Mutating a minibinder against a DJ-1/PfpI domain protein

The target was a DJ-1/PfpI domain-containing protein from Digitaria exilis.

Target sequence: MGTEEMEAVILAGVLRRAGADVTVASVEDGLEVEASCGSRIVADTHIASCADQVFDLVALPGGMPGSVRLRDSDILQRITVRQAEEKRLYGAICAAPAVVLMPWGLHRRKKVVVSQYGDLPTFRAVESNVQVSGELTTSRGPGTSFQFALSFVEQMFGRHAAEDVDRVLVCQKKL

Starting binder sequence: PRVLTVLDADDKSPAERRGRPVLMLPMPELGGFLAVDARTPEEAEAQIRRYLPPDEQAEAIEAARRAFRRRDRRLAQ

Predicted complex (target, then binder):
Amino acid sequence: MGTEEMEAVILAGVLRRAGADVTVASVEDGLEVEASCGSRIVADTHIASCADQVFDLVALPGGMPGSVRLRDSDILQRITVRQAEEKRLYGAICAAPAVVLMPWGLHRRKKVVVSQYGDLPTFRAVESNVQVSGELTTSRGPGTSFQFALSFVEQMFGRHAAEDVDRVLVCQKKL
Amino acid sequence: PRVLTVLDADDKSPAERRGRPVLMLPMPELGGFLAVDARTPEEAEAQIRRYLPPDEQAEAIEAARRAFRRRDRRLAQ
């Protein structure tokens, strides 16, 4: 029910390798959280400490139905809505595009990837592993976490930096 | 560049998770759907009131009540 640990940890790891200053914030009361598959992860800080900070990227991991707790964080909503209003980067992967971004209205006029809910009658699924739509980037799930993170490396640091990080990660072209 | 990402915790009760459906309620004005994760109709109504405009709430609340009635029948066999 909590955060999908692969999506969160891969995102933080890839972006830190690129040289980004990554903050991992808890929306829970404590800094140590149990992720959806049982991993225990210690956040850097609580979301309340981030309320007045400015970020170049706000990226939301998934986890079903754990993304509901992200949706219900008023502070995270304000931060993420501010990203969109100021045309700064934001993103969501797995269940988070549907569970978090849609109730906040941040999907409107965007092309989005919506994992596990693509069978709904009103779905307009994009079949990409990663979809960039202006300031919003969305992706499918744990299996696309590296592509999701590398897309942000490219957007923030450029294509050569993304290629350099990809090479260091020893990403296999086919497995 | 400064990046924020976030964590949330798993639910404390696996048994509660197993008996609790996630409802996907349409949001006619906003588009898409609202994911409602609730143990009771009252919890579902609270989420509906929080995220849907007032003129969409009655239909959504009724849909949630129907879903809980269907689940209660299924669990009772």
């Amino acid at each position: 029910m909590g955060t999908e640990e692969m999506e969160a940890v891969i995102l933080a790891g890839v972006l830190r390798r690129a040289g980004a200053d990554v903050t991992v914030a808890s929306v829970e009361d404590g800094l140590e959280v149990e992720a959806s598959c049982g991993s225990r992860i210690v956040a850097d800080t609580h979301i309340a400490s981030c309320a007045d900070q400015v970020f170049d990227l706000v990226a939301l991991p998934g986890g079903m139905p754990g993304s509901v707790r992200l949706r219900d964080s008023d502070i995270l909503q304000r931060i993420t809505v501010r990203q969109a209003e100021e045309k700064r980067l934001y993103g969501a992967i797995c269940a988070a595009p549907a569970v978090v971004l849609m109730p906040w209205g941040l999907h409107r006029r965007k092309k989005v990837v919506v994992s596990q809910y693509g069978d709904l009658p009103t779905f307009r699924a994009v079949e990409s592993n990663v979809q960039v739509s202006g300031e919003l980037t969305t992706s499918r799930g744990p299996g696309t976490s590296f592509q999701f993170a590398l897309s942000f490396v490219e957007q923030m640091f450029g294509r050569h930096a993304a290629e350099d990080v990809d090479r260091v990660l020893v990403c296999q072209k086919k497995l | 560049p400064r990046v924020l990402t976030v964590l949330d915790a798993d639910d404390k009760s696996p048994a509660e998770r197993r008996g609790r459906p996630v409802l996907m309620l349409p949001m006619p004005e906003l588009g898409g759907f609202l994911a409602v994760d609730a143990r009771t109709p009252e919890e579902a109504e609270a989420q509906i009131r929080r995220y849907l405009p007032p003129d969409e709430q009655a239909e959504a609340i009724e849909a949630a009540r129907r879903a809980f009635r269907r689940r209660d029948r299924r669990l009772a066999q």

All structures and effects on binding were computed by a model, not measured.

1. The first mutant combined Leu30→Tyr and Gln47→Arg in the binder. Leu30, in a loop, lay against target Pro103 and Arg108, while Gln47, in helix 2, hydrogen-bonded to target Arg71. The model predicted greatly impaired binding and could not place the binder reliably. A bulkier ring or a positive charge facing target Arg71 may have been responsible. The starting design remained the parent, the best design so far and the basis for the next mutant.

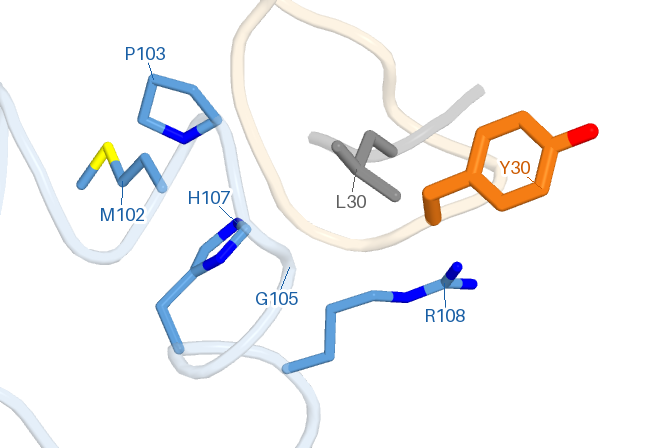
Leu30→Tyr overlaid on the parent's pose near target Pro103, His107 and Arg108, with the old side chain gray, the new one orange and target residues blue. Only one of the repeated predictions is pictured each time, with dashes for its possible hydrogen bonds; some don't hold up in repeat predictions, and the text doesn't count them.

2. Asp37→Gly changed a strand 3 residue touching target Pro65 and Val68, and Arg50→Phe a helix 2 residue salt-bridged to target Asp72 and Asp74. The mutant showed much poorer predicted binding, with no dependable pose. Phenylalanine cannot pair with those acids, and glycine may have loosened the strand.

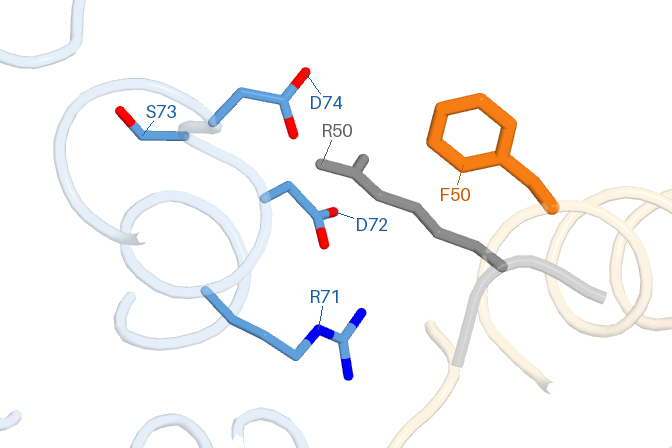
Arg50→Phe overlaid on the parent's pose near target Asp72 and Asp74.

3. Leu4→Glu came with Leu30→Glu. Leu4, in strand 1, sat among target Thr23, Phe55, Val58 and Ile79, and Leu30 rested on target Pro103 and Arg108. Predicted affinity decreased sharply, and no clear complex emerged. Burying a charge in the largely nonpolar pocket around position 4 was probably costly, although neither mutation was tested alone.

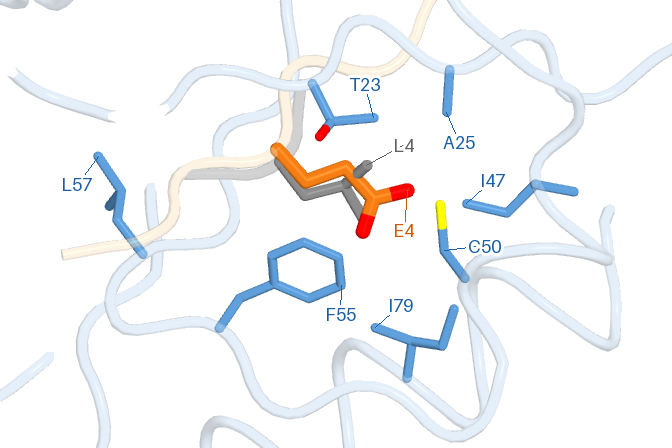
Leu4→Glu among target Thr23, Phe55 and Ile79.

4. Met24→Val in strand 2 was combined with Gly32→Asn and Ala35→Tyr in strand 3. Met24 touched target Tyr117, Gly32 grazed target Met102 and His107, and Ala35 met target Val99 and Arg71. Computed affinity declined. The binder's placement was uncertain, so no contacts could show which mutation mattered.

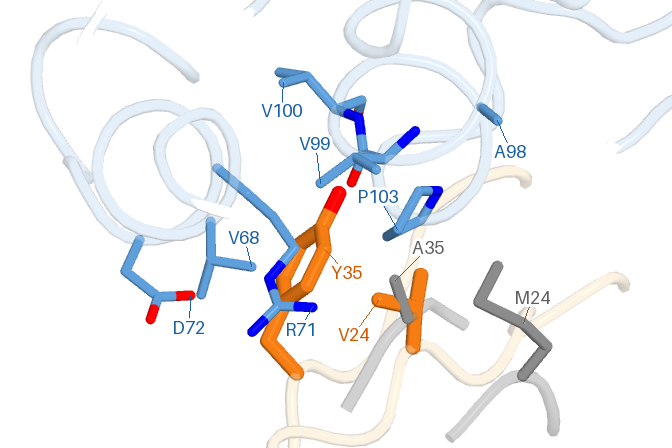
Ala35→Tyr and Met24→Val overlaid on the parent's pose, with target Arg71, Val99 and Pro103.

5. Val3→Phe and Leu7→Asn both altered strand 1, whose backbone paired with two target strands. Val3 nestled among target Leu15, Val22, Leu57 and Met156, and Leu7 among target Thr3, Val24, Val33, Ile41 and Ala43. The mutant was expected to bind far less tightly and had no reliable pose. Phenylalanine may have overfilled one nonpolar pocket, and asparagine may have been too polar for the other.

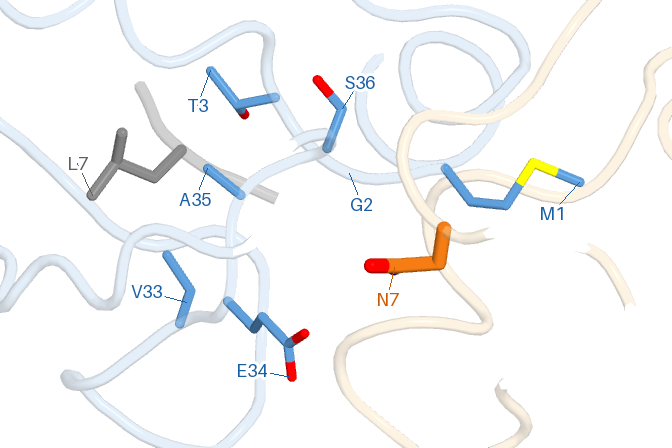
Leu7→Asn overlaid on the parent's pose near target Thr3 and Val33.

6. Asp8→Gly altered a loop residue that hydrogen-bonded to target Thr3 and touched target Gly2, Arg69 and Leu70, while Arg17→Val altered a helix 1 residue beside target Met1. In the model, the mutant held on about as tightly as the parent, which was kept. The pose shifted, Gly8 retained backbone bonds to target Thr3, and Val17 met target Pro65. Neither original side chain seemed essential.

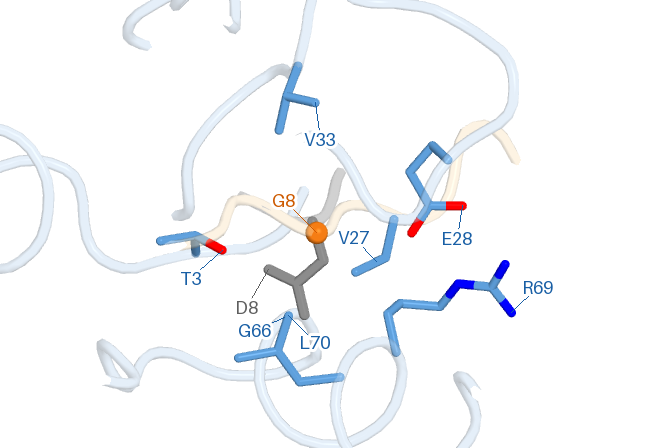
Asp8→Gly near target Thr3, Arg69 and Leu70.

7. Thr5→Ile in strand 1 was paired with Val22→Phe in strand 2. Thr5 touched target Leu11 and Val24 and hydrogen-bonded to the backbone of target Ala59; binder Val22 lay on target Pro65. The model predicted improved binding, and this mutant became the parent. Ile5 kept the strand pairing and contacted target Leu11, Ala12, Val22 and Pro61, while Phe22 stayed on target Pro65. Binder Val6 gained contacts with target Ile47 and Leu60 and a backbone bond to target Ala59. Fuller nonpolar packing probably helped, though the credit could not be divided.

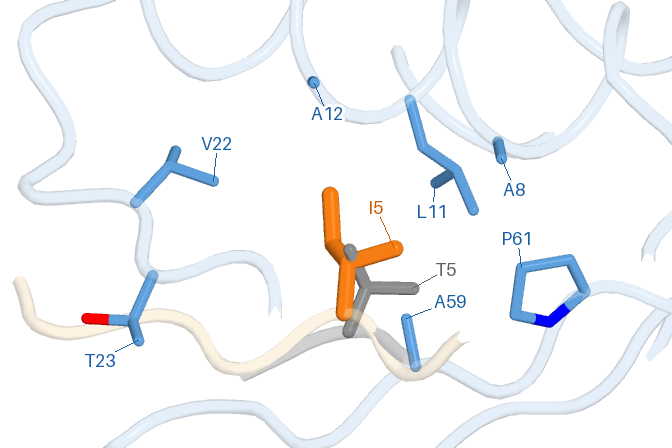
Thr5→Ile among target Leu11, Ala12, Val22 and Pro61.

8. This mutant carried Pro1→Asn, Leu30→Gln, Phe33→Leu and Asp37→Phe. Pro1 rested on target Asp56, Met156 and Phe157, Leu30 on target Arg108, and Phe33 on target Pro121, while Asp37 made only glancing contact. It showed poorer predicted binding. Asn1 lost target Asp56 and Leu33 only brushed the surface, although Gln30 bonded to the backbone of target Met102 and Pro103 and Phe37 reached target Pro65. These mixed changes pointed to no single cause.

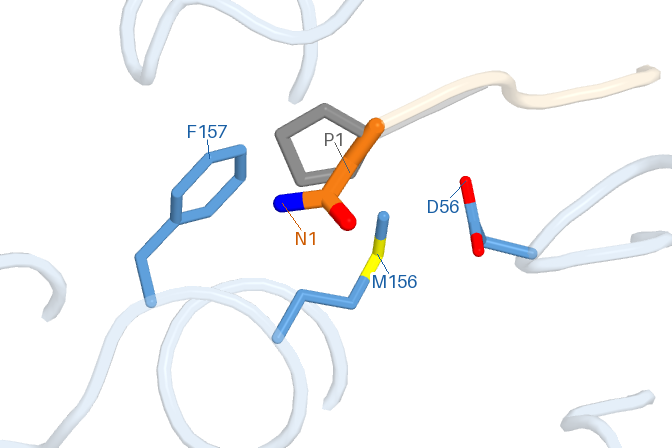
Pro1→Asn beside target Asp56, Met156 and Phe157.

9. Met24→Arg changed a residue then touching target Leu120, and Arg70→Glu a helix 3 residue with no lasting target contact. Predicted affinity decreased steeply. The model settled on no trustworthy pose, leaving the loss unexplained.

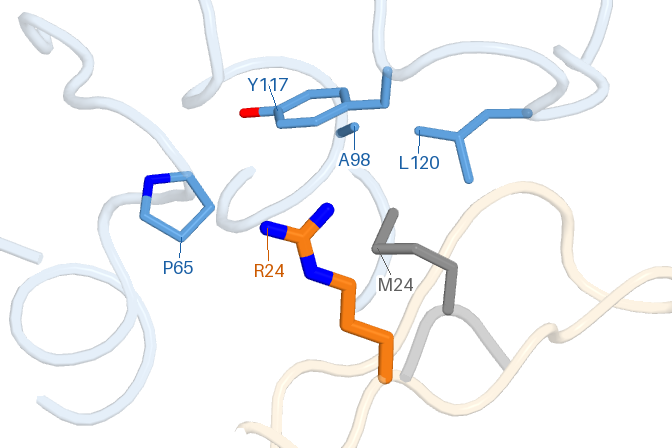
Met24→Arg overlaid on the parent's pose near target Tyr117 and Leu120.

10. Ile5→Val, Leu7→Lys, Glu29→Gln and Leu34→Met came together. Ile5 and Leu7 filled their nonpolar sites along strand 1, Glu29 grazed target Arg108, and Leu34 leaned on target Arg71 and Pro103. Computed affinity declined greatly, and the pose became uncertain. Lysine's charge among target Val24, Val33 and Ile41 was a plausible cause, though the other mutations could have contributed.

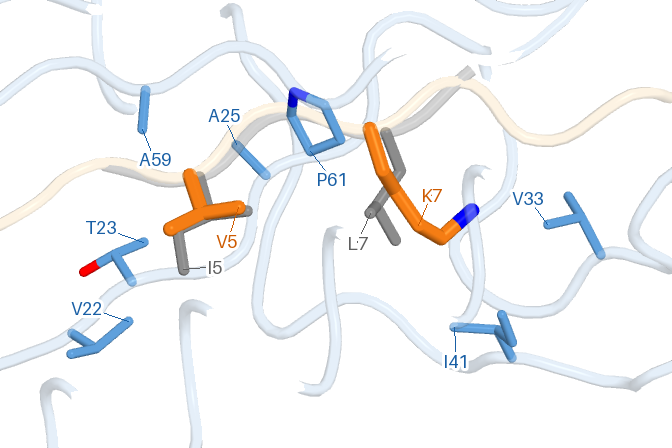
Leu7→Lys and Ile5→Val with target Val22, Val33, Ile41 and Pro61.

11. Ala15→Glu in helix 1 and Arg20→Ser in the following loop accompanied Met24→Arg. Of the old residues, only Met24 steadily touched the target, at Leu120. The mutant was expected to bind more tightly and became the parent. Arg24 lay against target Tyr117, Glu15 and Ser20 made no stable contact, and the backbone of binder Ala9 gained a bond to target Arg69. Arginine can pack well on an aromatic ring, but the same mutation appeared in mutant 9, so the accompanying changes evidently mattered in ways the contacts did not reveal.

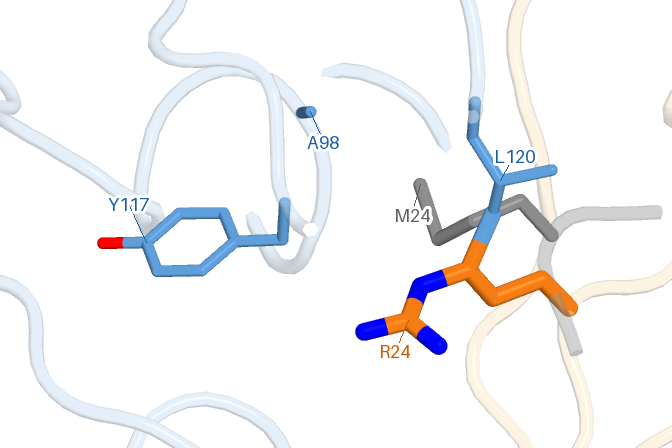
Met24→Arg beside target Ala98, Tyr117 and Leu120.

12. Val3→Ala was paired with Gly32→Ser. Val3 occupied the pocket lined by target Leu15, Val22, Leu57 and Met156, and Gly32 skimmed target Met102 and Phe123. The modelled binder held on far more loosely than the parent and lacked a clear pose. Alanine may have underfilled the pocket, which together with mutant 5 suggested a narrow size preference. Losing the flexible glycine may also have hurt.

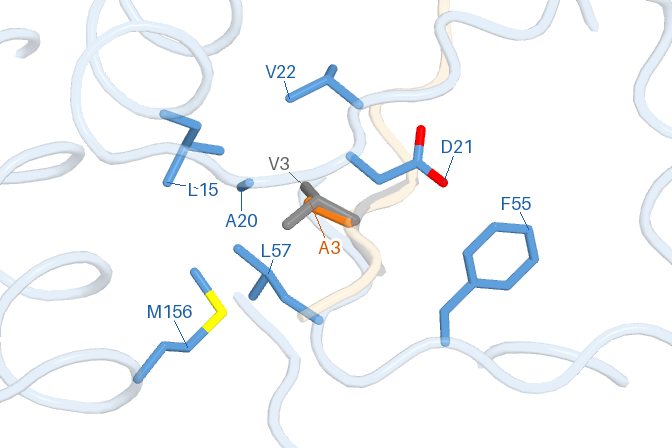
Val3→Ala among target Leu15, Val22, Leu57 and Met156.

13. Phe22→Trp and Phe33→Met replaced two rings, the first lying on target Met64 and Pro65 and the second on target Ala98, Val99 and Leu120. The model predicted severely impaired binding and gave no reliable complex. Both replacements were hydrophobic, so shape may have mattered at one or both sites.

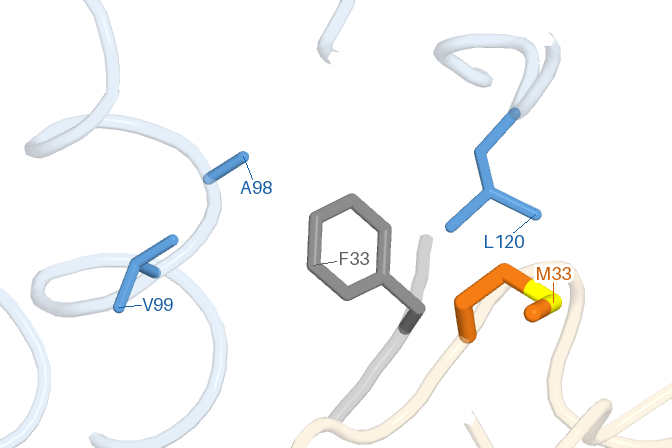
Phe33→Met overlaid on the parent's pose near target Ala98, Val99 and Leu120.

14. The next mutations were Asp11→Gly, Phe22→His and Arg24→Gln. Asp11, in a loop, formed a salt bridge with target Arg69, Phe22 covered target Met64 and Pro65, and Arg24 met target Tyr117. The mutant showed much poorer predicted binding. Gly11 and His22 made no lasting contact, and Gln24 scarcely reached target Tyr117. Weakening all three sites together probably explained the drop.

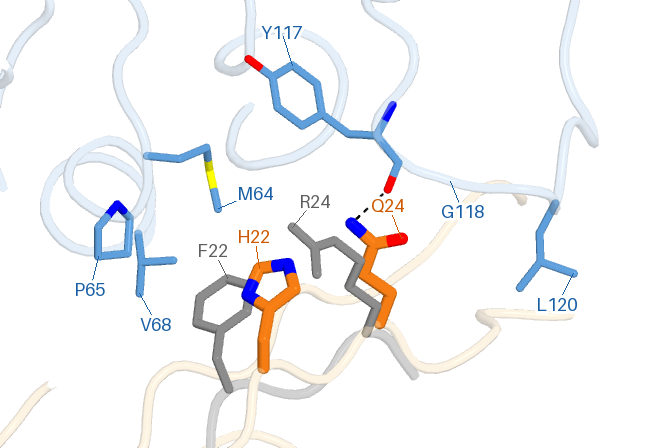
Phe22→His and Arg24→Gln near target Met64, Pro65 and Tyr117.

15. Asp11→His, Gly19→Arg, Pro21→Val and Ala35→Tyr were combined. Asp11 paired with target Arg69, Gly19 and Pro21 had no steady target partners, and Ala35 touched target Val99 while its backbone bonded to target Arg71. Predicted affinity increased, and all four mutations passed into the new parent. Tyr35 kept alanine's contacts, added packing on target Met64 and Tyr117, and hydrogen-bonded to the latter's backbone. His11 traded the salt bridge for a bond to the backbone of target Glu34. The tyrosine's reach plausibly helped, but mutant 4 showed that it did not guarantee a gain.

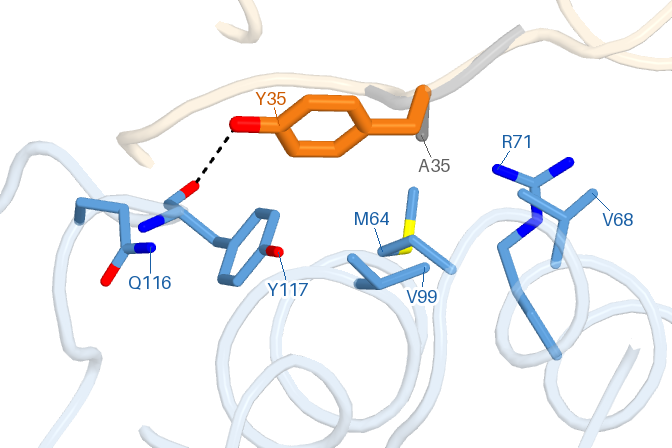
Ala35→Tyr among target Met64, Arg71, Val99 and Tyr117.

16. Pro1→Lys, Leu7→Pro, Ala9→Val and Asp10→Glu altered strand 1 and its flanks. Pro1 touched target Asp56, Met156 and Phe157, and Leu7 made backbone bonds to target Ala25 and Val27 from its pocket. Ala9 bonded to target Glu28 and Arg69, and Asp10 to target Met1. Computed affinity declined sharply. Lys1 preserved the old contacts and Glu10 gained a salt bridge to target Arg69, but Pro7 and Val9 lost their backbone bonds, and Pro7 lost much of the pocket. Proline lacks an amide hydrogen and probably disrupted the strand pairing.

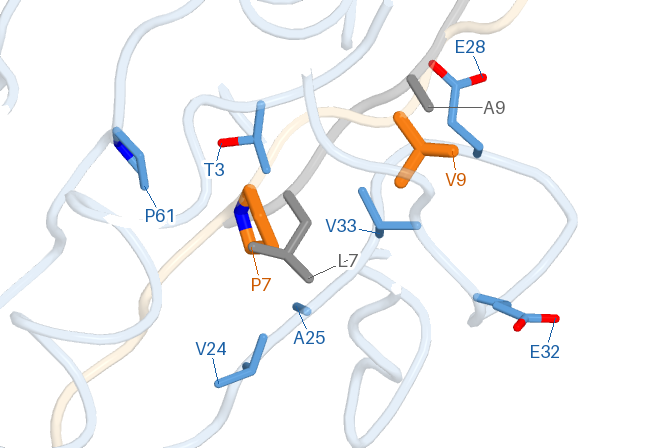
Leu7→Pro and Ala9→Val near target Val24, Ala25, Glu28 and Val33.

17. This mutant carried Leu4→Val, Glu29→Trp, Tyr35→Arg and Gln47→Asn. Leu4 filled the pocket by target Phe55, Glu29 formed a salt bridge with target Arg108, Tyr35 spanned target Met64, Val99 and Tyr117, and Gln47 bonded to target Arg71. It was expected to bind far less tightly and could not be placed with confidence. Shorter side chains at positions 4 and 47, the missing acid or the lost tyrosine ring could each have contributed.

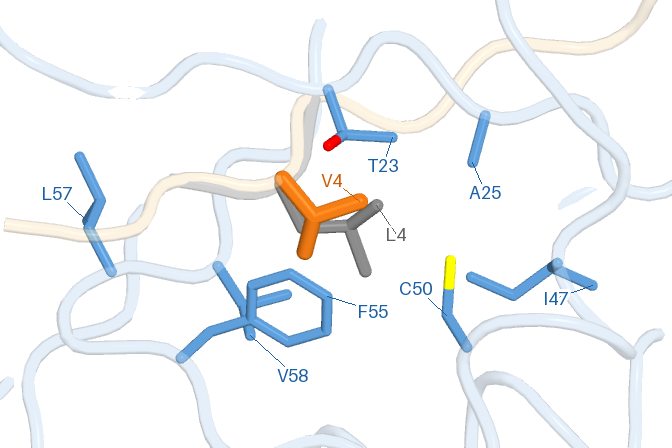
Leu4→Val among target Thr23, Phe55 and Val58.

18. Leu7→Arg and Tyr35→Ala replaced the leucine beside target Val24, Val33 and Ile41 and the tyrosine against target Met64, Val99 and Tyr117. In the model, the binder held on far more loosely than the parent, with no dependable pose. Arginine probably suited the nonpolar pocket poorly, and alanine could not supply the tyrosine's packing.

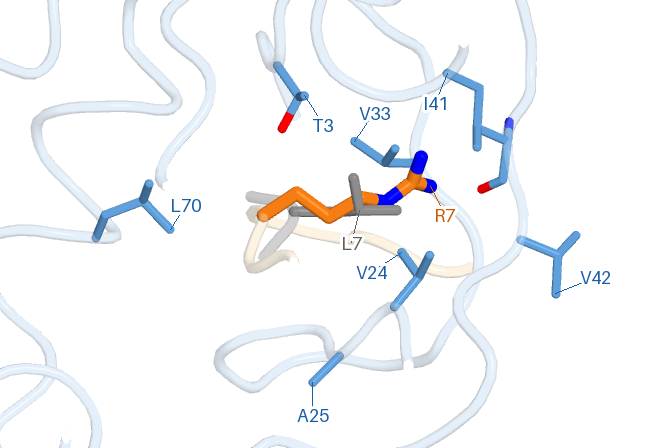
Leu7→Arg among target Val24, Val33 and Ile41.

The best design overall was mutant 15, predicted to bind far better than the start. It carried Thr5→Ile, Asp11→His, Ala15→Glu, Gly19→Arg, Arg20→Ser, Pro21→Val, Val22→Phe, Met24→Arg and Ala35→Tyr.

Final binder sequence: PRVLIVLDADHKSPEERRRSVFLRLPMPELGGFLYVDARTPEEAEAQIRRYLPPDEQAEAIEAARRAFRRRDRRLAQ

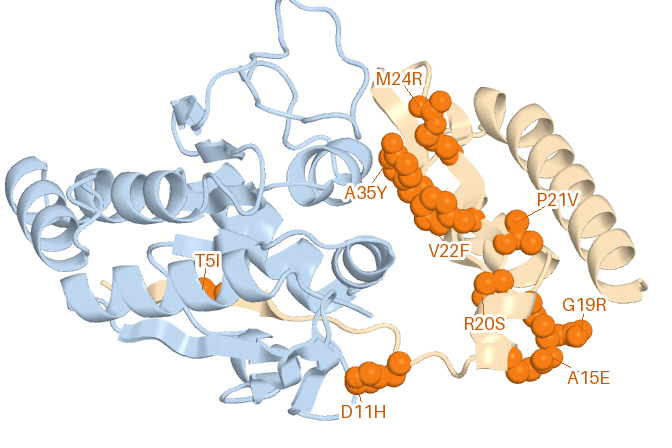
The final complex, with the target pale blue, the binder pale orange and side chains that differ from the start as orange spheres.

The predictions favored a binder whose first strand paired with two target strands and presented aliphatic side chains: Val3, Leu4, Ile5, Val6 and Leu7. They also favored designs with aromatic residues around target Met64, namely Phe22 toward target Pro65 and Tyr35 toward target Val99 and Tyr117. Binder Met27, Leu30, Leu34 and Tyr51 covered target Pro103, while Gln47, Arg50 and Tyr51 supplied polar partners for target Arg71, Asp72 and Asp74.

Designs fared worse in the model when they included a charge at position 4 or 7, asparagine or proline at 7, a larger or smaller residue at 3, or a replacement for Phe22, Leu30, Gly32, Phe33, Gln47 or Arg50. Because every mutant carried several mutations, these preferences remained inferences from combinations.